# Side-chain swaps in a minibinder against a plant autophagy-related protein

Target, an autophagy-related protein from Pentapetalae (possibly a single domain): MAKSSFKLEHPLEKRQGEVARIRSKYPDRIPVIIEKSEKSMVPDIDKNKYLVAADSSVGQFVFVIRKRIKLSAEEAIFVFVNNTLPPTAALMSAIYEENKDEDGFLYMTYSGENTFGSLIQP

Starting minibinder, 67 residues: SDEEKDLRIAIAAIRRMPELLRELAEAIRNGDDDGEEVRRILREILITISQIEGVLKGEDKQWVIIN

Predicted complex (target, then binder):
């Protein structure tokens, strides 16, 4: 995750402090940083910090992301964790426990990549 | 309320600070050979300060809360 713009702009201790504070305040929520993939041509998202209900699915979260970047219905969006496309039915809590950063954030990237099959793997 | 939660977080952080400073002084006095304990304590101090700053600056507005 060395390429994360958020990580480059904020020291580890500051990120850890923010997670500690927000999780004290909202203990049943998952703190997510969402960022655009470097190569993607989709619009920038307006907000990068999300508190997501632990019992939400990945698909529910992706729906929120689609709305915030204002994609039309025919445009695709893919949301990745550690360069892997998580199952849409997976619980965000499960994704969090498996993929959370040392700072306590879950980092995800989005892309509107038009693929030739090699990146559409489940 | 959100304001009560923020106040509790800030108070807990403020109470933790003297303990961290005492731990730091002890680590320095006892001779921290590779600096690991001093760095750990300093990191905890910075995390604690960041919690207090987040409360004072009202950083919650930067978050999108999804139900």
């Amino acid at each position: 995750m060395a390429k994360s713009s958020f990580k480059l702009e904020h020291p580890l201790e500051k990120r850890q402090g923010e997670v500690a504070r927000i999780r004290s305040k909202y203990p049943d929520r998952i703190p997510v940083i969402i960022e655009k993939s470097e190569k993607s041509m989709v619009p920038d998202i307006d907000k990068n910090k999300y508190l997501v209900a632990a019992d939400s699915s990945v698909g529910q979260f992706v729906f929120v992301i689609r709305k915030r970047i204002k994609l039309s219905a025919e445009e695709a969006i893919f949301v990745f964790v550690n360069n892997t496309l998580p199952p849409t039915a997976a619980l965000m809590s499960a994704i969090y426990e498996e993929n959370k950063d040392e700072d306590g954030f879950l980092y995800m990237t989005y892309s509107g990549e038009n693929t030739f099959g090699s990146l559409i793997q489940p | 309320s959100d304001e009560e939660k923020d106040l509790r977080i800030a108070i807990a952080a403020i109470r933790r600070m003297p303990e961290l400073l005492r731990e730091l002084a002890e680590a320095i006095r006892n001779g921290d050979d590779d600096g690991e304990e001093v760095r750990r304590i300093l990191r905890e101090i910075l995390i604690t300060i960041s919690q207090i700053e987040g409360v004072l600056k009202g950083e919650d507005k930067q978050w999108v809360i999804i139900n």

The site has two parts. Two binder helices lie against a helical stretch of the target from Glu13 to Lys25. The binder's tail then places Trp63 in a pocket lined by target Glu18, Ile22, Pro31, Lys49, Tyr50, Leu51 and Phe105, and ends in a short strand paired with the target backbone at Lys49 and Leu51.

All structures and binding effects described here are computed, not measured. Each mutant is compared with its parent, the best design up to that point.

## 1. Gln51→Asn + Trp63→Phe

Predicted stability is about the same, and the parent stays. Binder Asn51 keeps target Gly17 but no longer reaches Ala20. Phe63 occupies the pocket without the hydrogen bond to target Glu18 or the contact with Pro31. Gains elsewhere, including a salt bridge from binder Glu59 to target Arg21, may offset these losses.

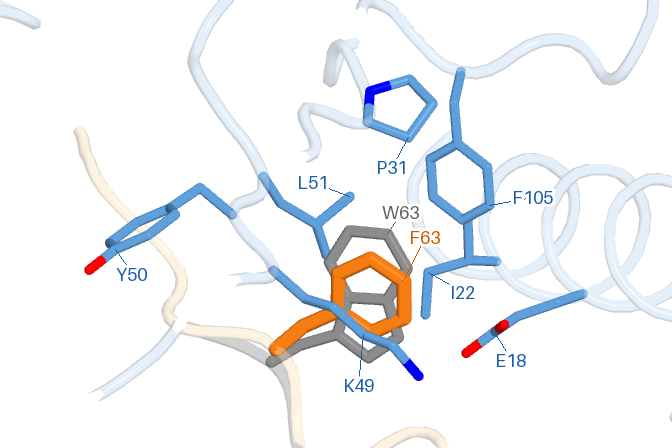
Trp63→Phe, with the old side chain in gray, the new in orange, and target residues including Glu18, Ile22 and Phe105 in blue. Throughout, dashed lines are the polar contacts of just the one model drawn; the text goes by what most predictions agree on, which may be fewer bonds.

## 2. Lys5→Val + Val64→Ile

This pair is predicted to be neutral and is not kept. In the binder's first helix, Val5 still rests against target Lys25 but cannot reproduce lysine's hydrogen bond to its backbone. On the binder strand, Ile64 meets the same target residues as valine.

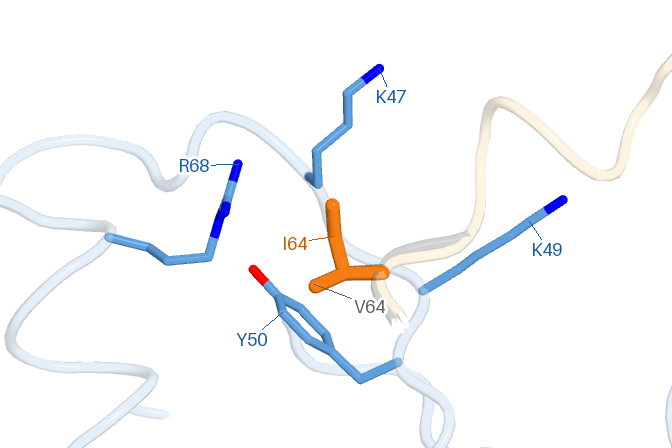
Val64→Ile beside target Lys47, Lys49, Tyr50 and Arg68.

## 3. Trp63→Tyr

The swap is predicted to stabilize the complex greatly, and this mutant becomes the parent. Binder Tyr63 keeps a hydrogen bond to target Glu18 and packs against Ile22, Lys49, Tyr50, Leu51 and Phe105, though not Pro31. Binder Ser50 gains a hydrogen bond to the backbone of target Lys14, and binder Glu59 a salt bridge to target Arg21. A smaller ring that retains a hydrogen-bond donor, which phenylalanine lacks, may fit this pocket better.

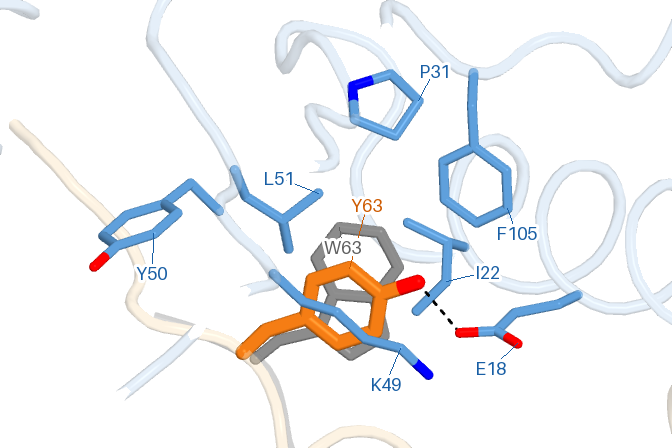
Trp63→Tyr among target Glu18, Ile22, Pro31, Leu51 and Phe105.

## 4. Asp6→Gly + Ile9→Met

Together these swaps are predicted to destabilize the complex, so both are dropped. Binder Gly6 loses the salt bridge to target Lys25, while Met9 keeps target Arg21 but trades Lys25 for Ser24. Binder Lys5 also stops packing against that lysine. A looser hold on Lys25, or glycine's low helix propensity, could be responsible.

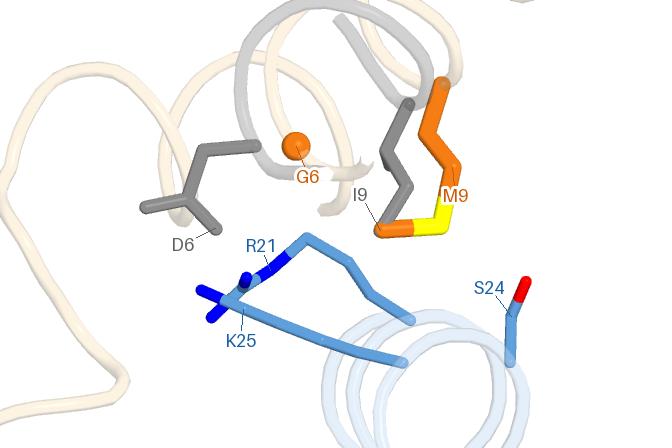
Asp6→Gly + Ile9→Met near target Arg21, Ser24 and Lys25.

## 5. Gln62→Glu + Ile66→Leu

The pair is predicted to stabilize the complex and is carried forward. In the binder loop, Glu62 turns a hydrogen bond with target Lys49 into a salt bridge, although it lies near the like charge of target Glu18. Binder Leu66 keeps the backbone bonds and adds target Val52 to a hydrophobic patch of Tyr50, Phe61 and the target's own Val64. Either swap could supply the gain.

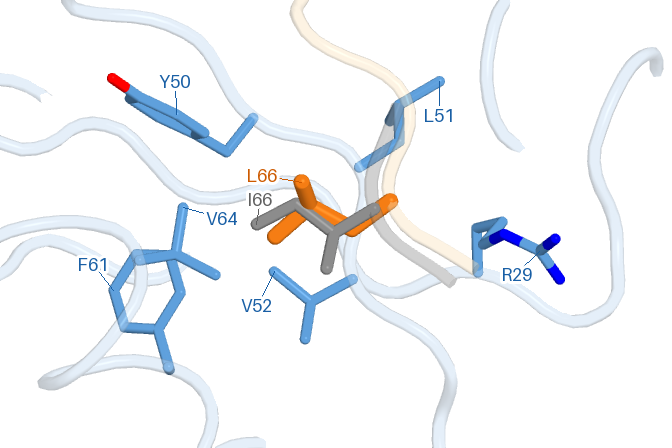
Ile66→Leu with target Tyr50, Val52, Phe61 and Val64.

## 6. Leu46→Glu + Glu62→Lys

A large destabilization is predicted, and the parent is retained. Binder Lys62 gives up the salt bridge and only grazes target Lys47 and Lys49, which share its charge. Binder Glu46 still contacts target Glu13, but now sets one acid beside another. Both charge mismatches plausibly contribute.

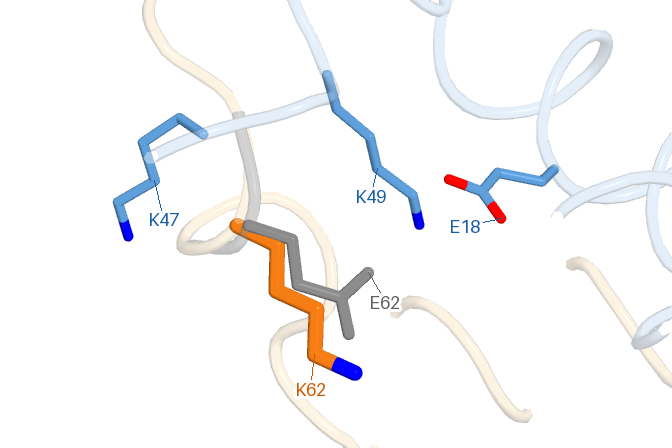
Glu62→Lys near target Glu18, Lys47 and Lys49.

## 7. Val55→Glu + Val64→Asp

These swaps are predicted to destabilize the complex strongly and are discarded. Each forms a salt bridge, binder Glu55 with target Arg21 and binder Asp64 with target Arg68. However, packing is lost between binder position 64 and target Lys47, binder Leu66 and target Val52, and along the binder's first helix. The new ion pairs may not repay that loss and the cost of desolvating carboxylates.

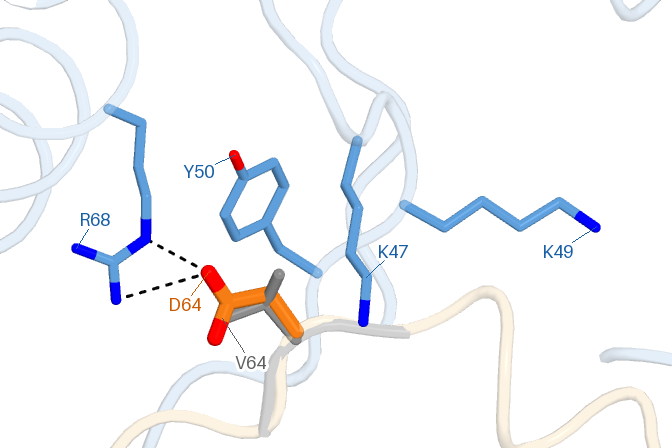
Val64→Asp beside target Lys47, Tyr50 and Arg68.

## 8. Gln51→Met

The swap leaves predicted stability essentially unchanged and is not adopted. In the binder's second helix, Met51 keeps target Gly17 and Arg21 and adds Ala20. Extra nonpolar contact here seems to bring little.

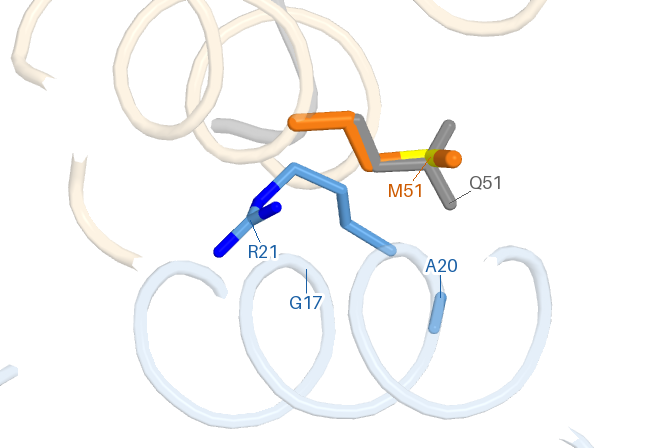
Gln51→Met opposite target Gly17, Ala20 and Arg21.

## 9. Tyr63→Ser

Serine is predicted to destabilize the complex severely, so tyrosine stays. The mutant cannot be placed reliably on the target, leaving its contacts unknown. Serine is presumably too short to fill the space among target Ile22, Leu51 and Phe105 or to reach Glu18 as tyrosine does.

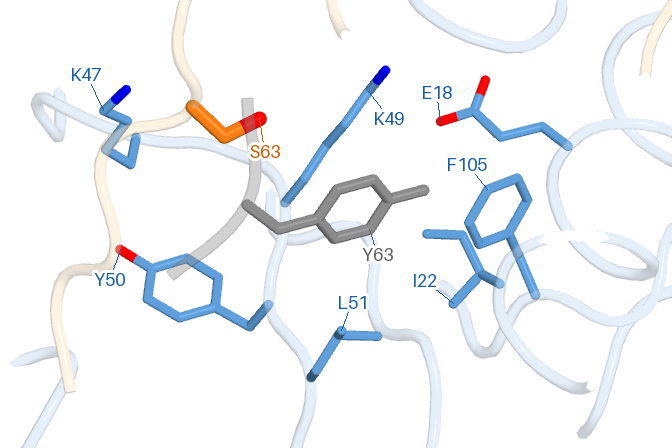
Tyr63→Ser laid onto the parent's pose, with target Glu18, Ile22, Leu51 and Phe105.

## 10. Lys5→Val + Ile49→Ala

This combination is predicted to stabilize the complex and gives the new parent. Binder Val5 touches target Lys25 without the former hydrogen bond, and binder position 49 has no lasting target contact before or after. Neighboring Ser50 gains packing against target Gly17. Since Lys5→Val brings no evident gain in mutant 2, Ala49 may help the helix settle, but the backgrounds differ and neither swap is isolated.

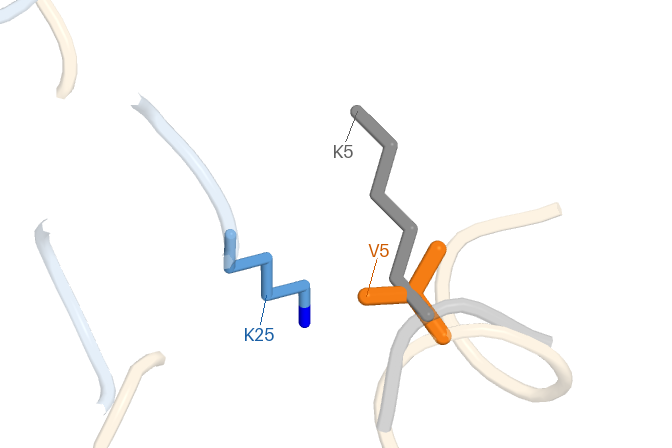
Lys5→Val next to target Lys25.

## 11. Glu53→Asp + Val64→Ile

No appreciable change in stability is predicted, and the parent stands. Binder Asp53 loses only a marginal contact with target Lys14. Binder Ile64 preserves the strand pairing and extends to target Arg68, without a net benefit for the pair.

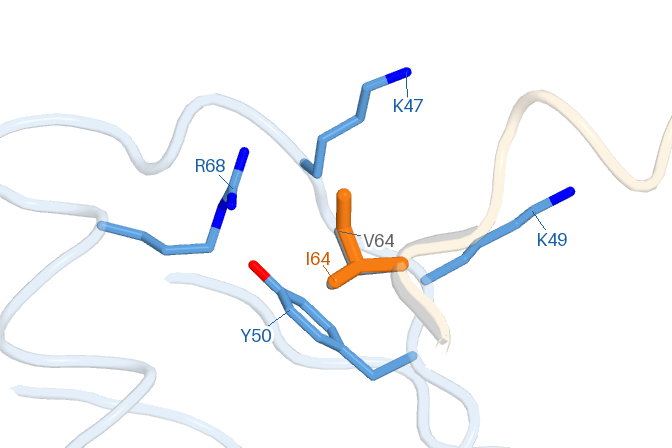
Val64→Ile with target Lys47, Lys49, Tyr50 and Arg68.

## 12. Val38→Ala + Val64→Ile

The mutant is predicted to be about as stable in complex as its parent and is set aside. Binder position 38, in the second helix, makes no persistent target contact with either side chain. Binder Ile64 again adds target Arg68 to its contacts.

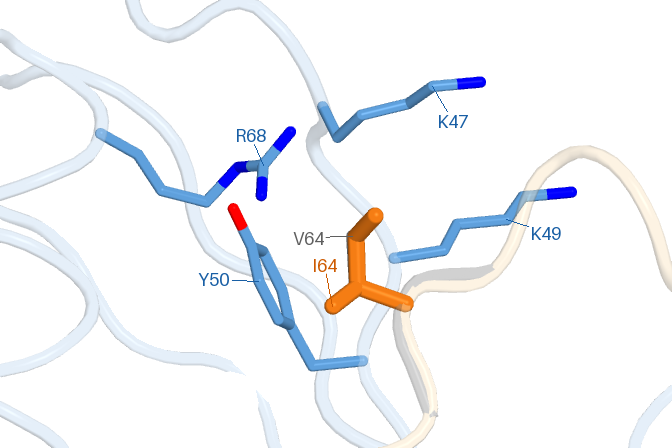
Val64→Ile facing target Lys47, Tyr50 and Arg68.

## 13. Gly54→Arg

Arginine is predicted to destabilize the complex sharply and is not kept. Binder Gly54 lies just within reach of target Arg21, whereas Arg54 finds no steady partner. Binder Val5, Ile9 and Arg43 lose their packing against target Lys25, Arg21 and Glu13, respectively. A bulky cation near Arg21 may displace both binder helices.

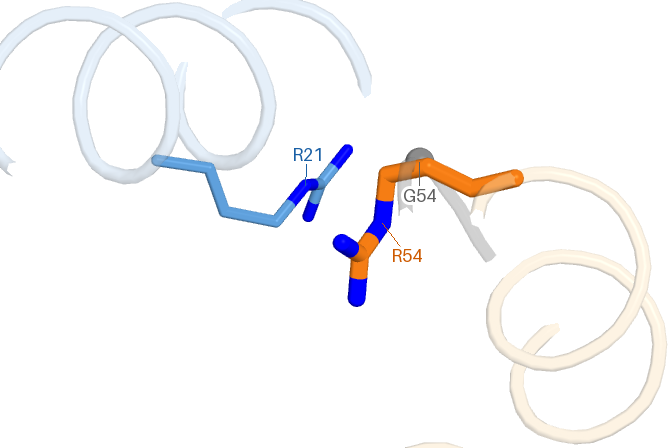
Gly54→Arg near target Arg21.

## 14. Val64→Ile

On its own, this swap is predicted neither to stabilize nor to destabilize the complex noticeably, so valine remains. Binder Ile64 reaches target Arg68, and binder Arg43 gains a salt bridge to target Glu13. Both β-branched side chains suit a strand, and valine apparently provides enough packing.

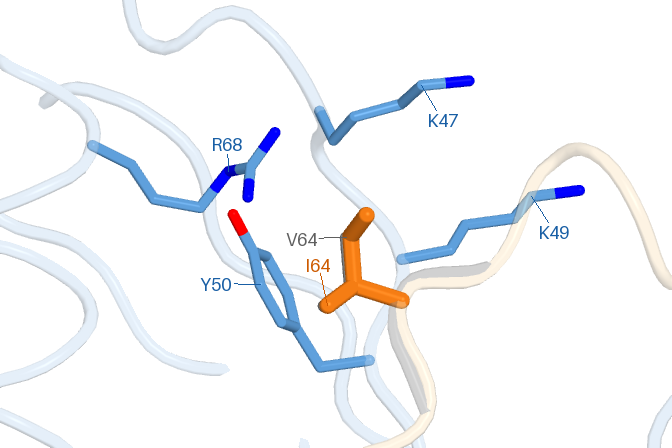
Val64→Ile alongside target Lys47, Lys49, Tyr50 and Arg68.

## 15. Glu62→Arg

The charge reversal is predicted to destabilize the complex greatly, and the parent is kept. Binder Arg62 loses the salt bridge and scarcely meets target Lys49, while binder Lys61 loses its backbone hydrogen bond to target Lys47. This single swap supports the inference that a positive charge at position 62 also harms mutant 6.

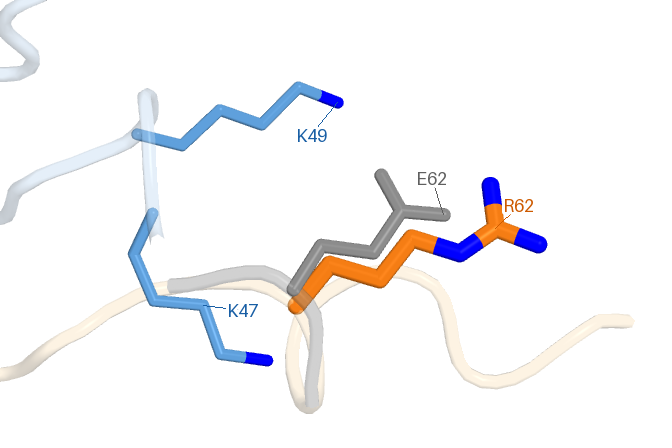
Glu62→Arg near target Lys47 and Lys49.

## 16. Arg43→Lys + Glu44→Ser

The two swaps are predicted to destabilize the complex, and neither is retained. Binder Lys43 touches target Glu13 as arginine does, and position 44 has no sustained target contact in either form. The contacts do not explain this result.

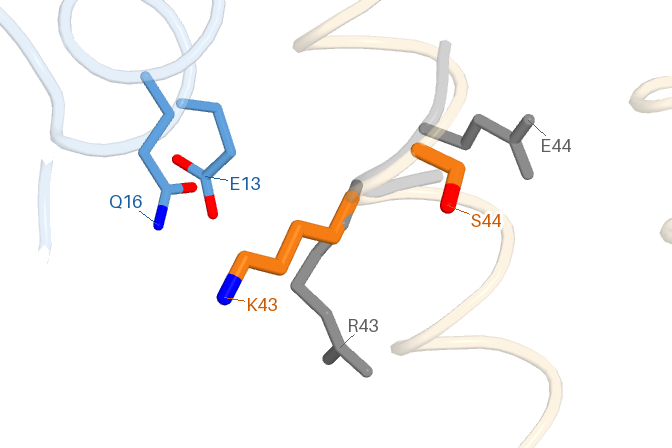
Arg43→Lys + Glu44→Ser with target Glu13 and Gln16.

## The best design and what the predictions favor

Best design: SDEEVDLRIAIAAIRRMPELLRELAEAIRNGDDDGEEVRRILREILITASQIEGVLKGEDKEYVILN

It carries Lys5→Val + Ile49→Ala + Gln62→Glu + Trp63→Tyr + Ile66→Leu, from mutants 3, 5 and 10. Its interface is modelled with confidence, and the complex is predicted to be far more stable than the starting one.

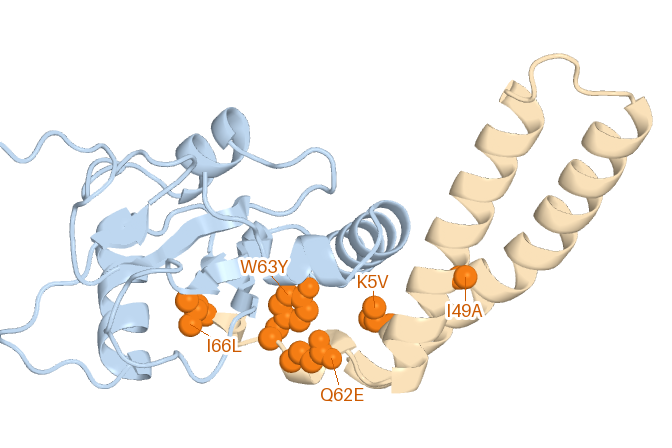
The whole final complex, with the target in pale blue, the binder in pale orange, and side chains that differ from the start as orange spheres.

The predictions favor a binder anchored by its tail. Position 63 needs an aromatic ring, and the best tried is tyrosine, which combines pocket packing with a hydrogen bond to target Glu18. Glutamate suits position 62, opposite target Lys49. The strand favors nonpolar side chains: valine or isoleucine at 64, and leucine at 66, although leucine's gain is seen only together with Glu62. Binder Ile65, never varied, lies against target Tyr26 and Leu51.

Along the target's helical stretch, the favored design keeps binder Asp6, Glu59 and Asp60 against the basic surface of target Lys14, Arg21 and Lys25. It retains glycine at 54 and carries Val5 and Ala49 as a pair, while position 51 tolerates change.

The predictions argue against serine at binder position 63, a positive charge at 62 and arginine at 54. On the weaker evidence of paired swaps, they also disfavor acids in place of the nonpolar residues at 46, 55 and 64, as well as Gly6 with Met9 and Lys43 with Ser44.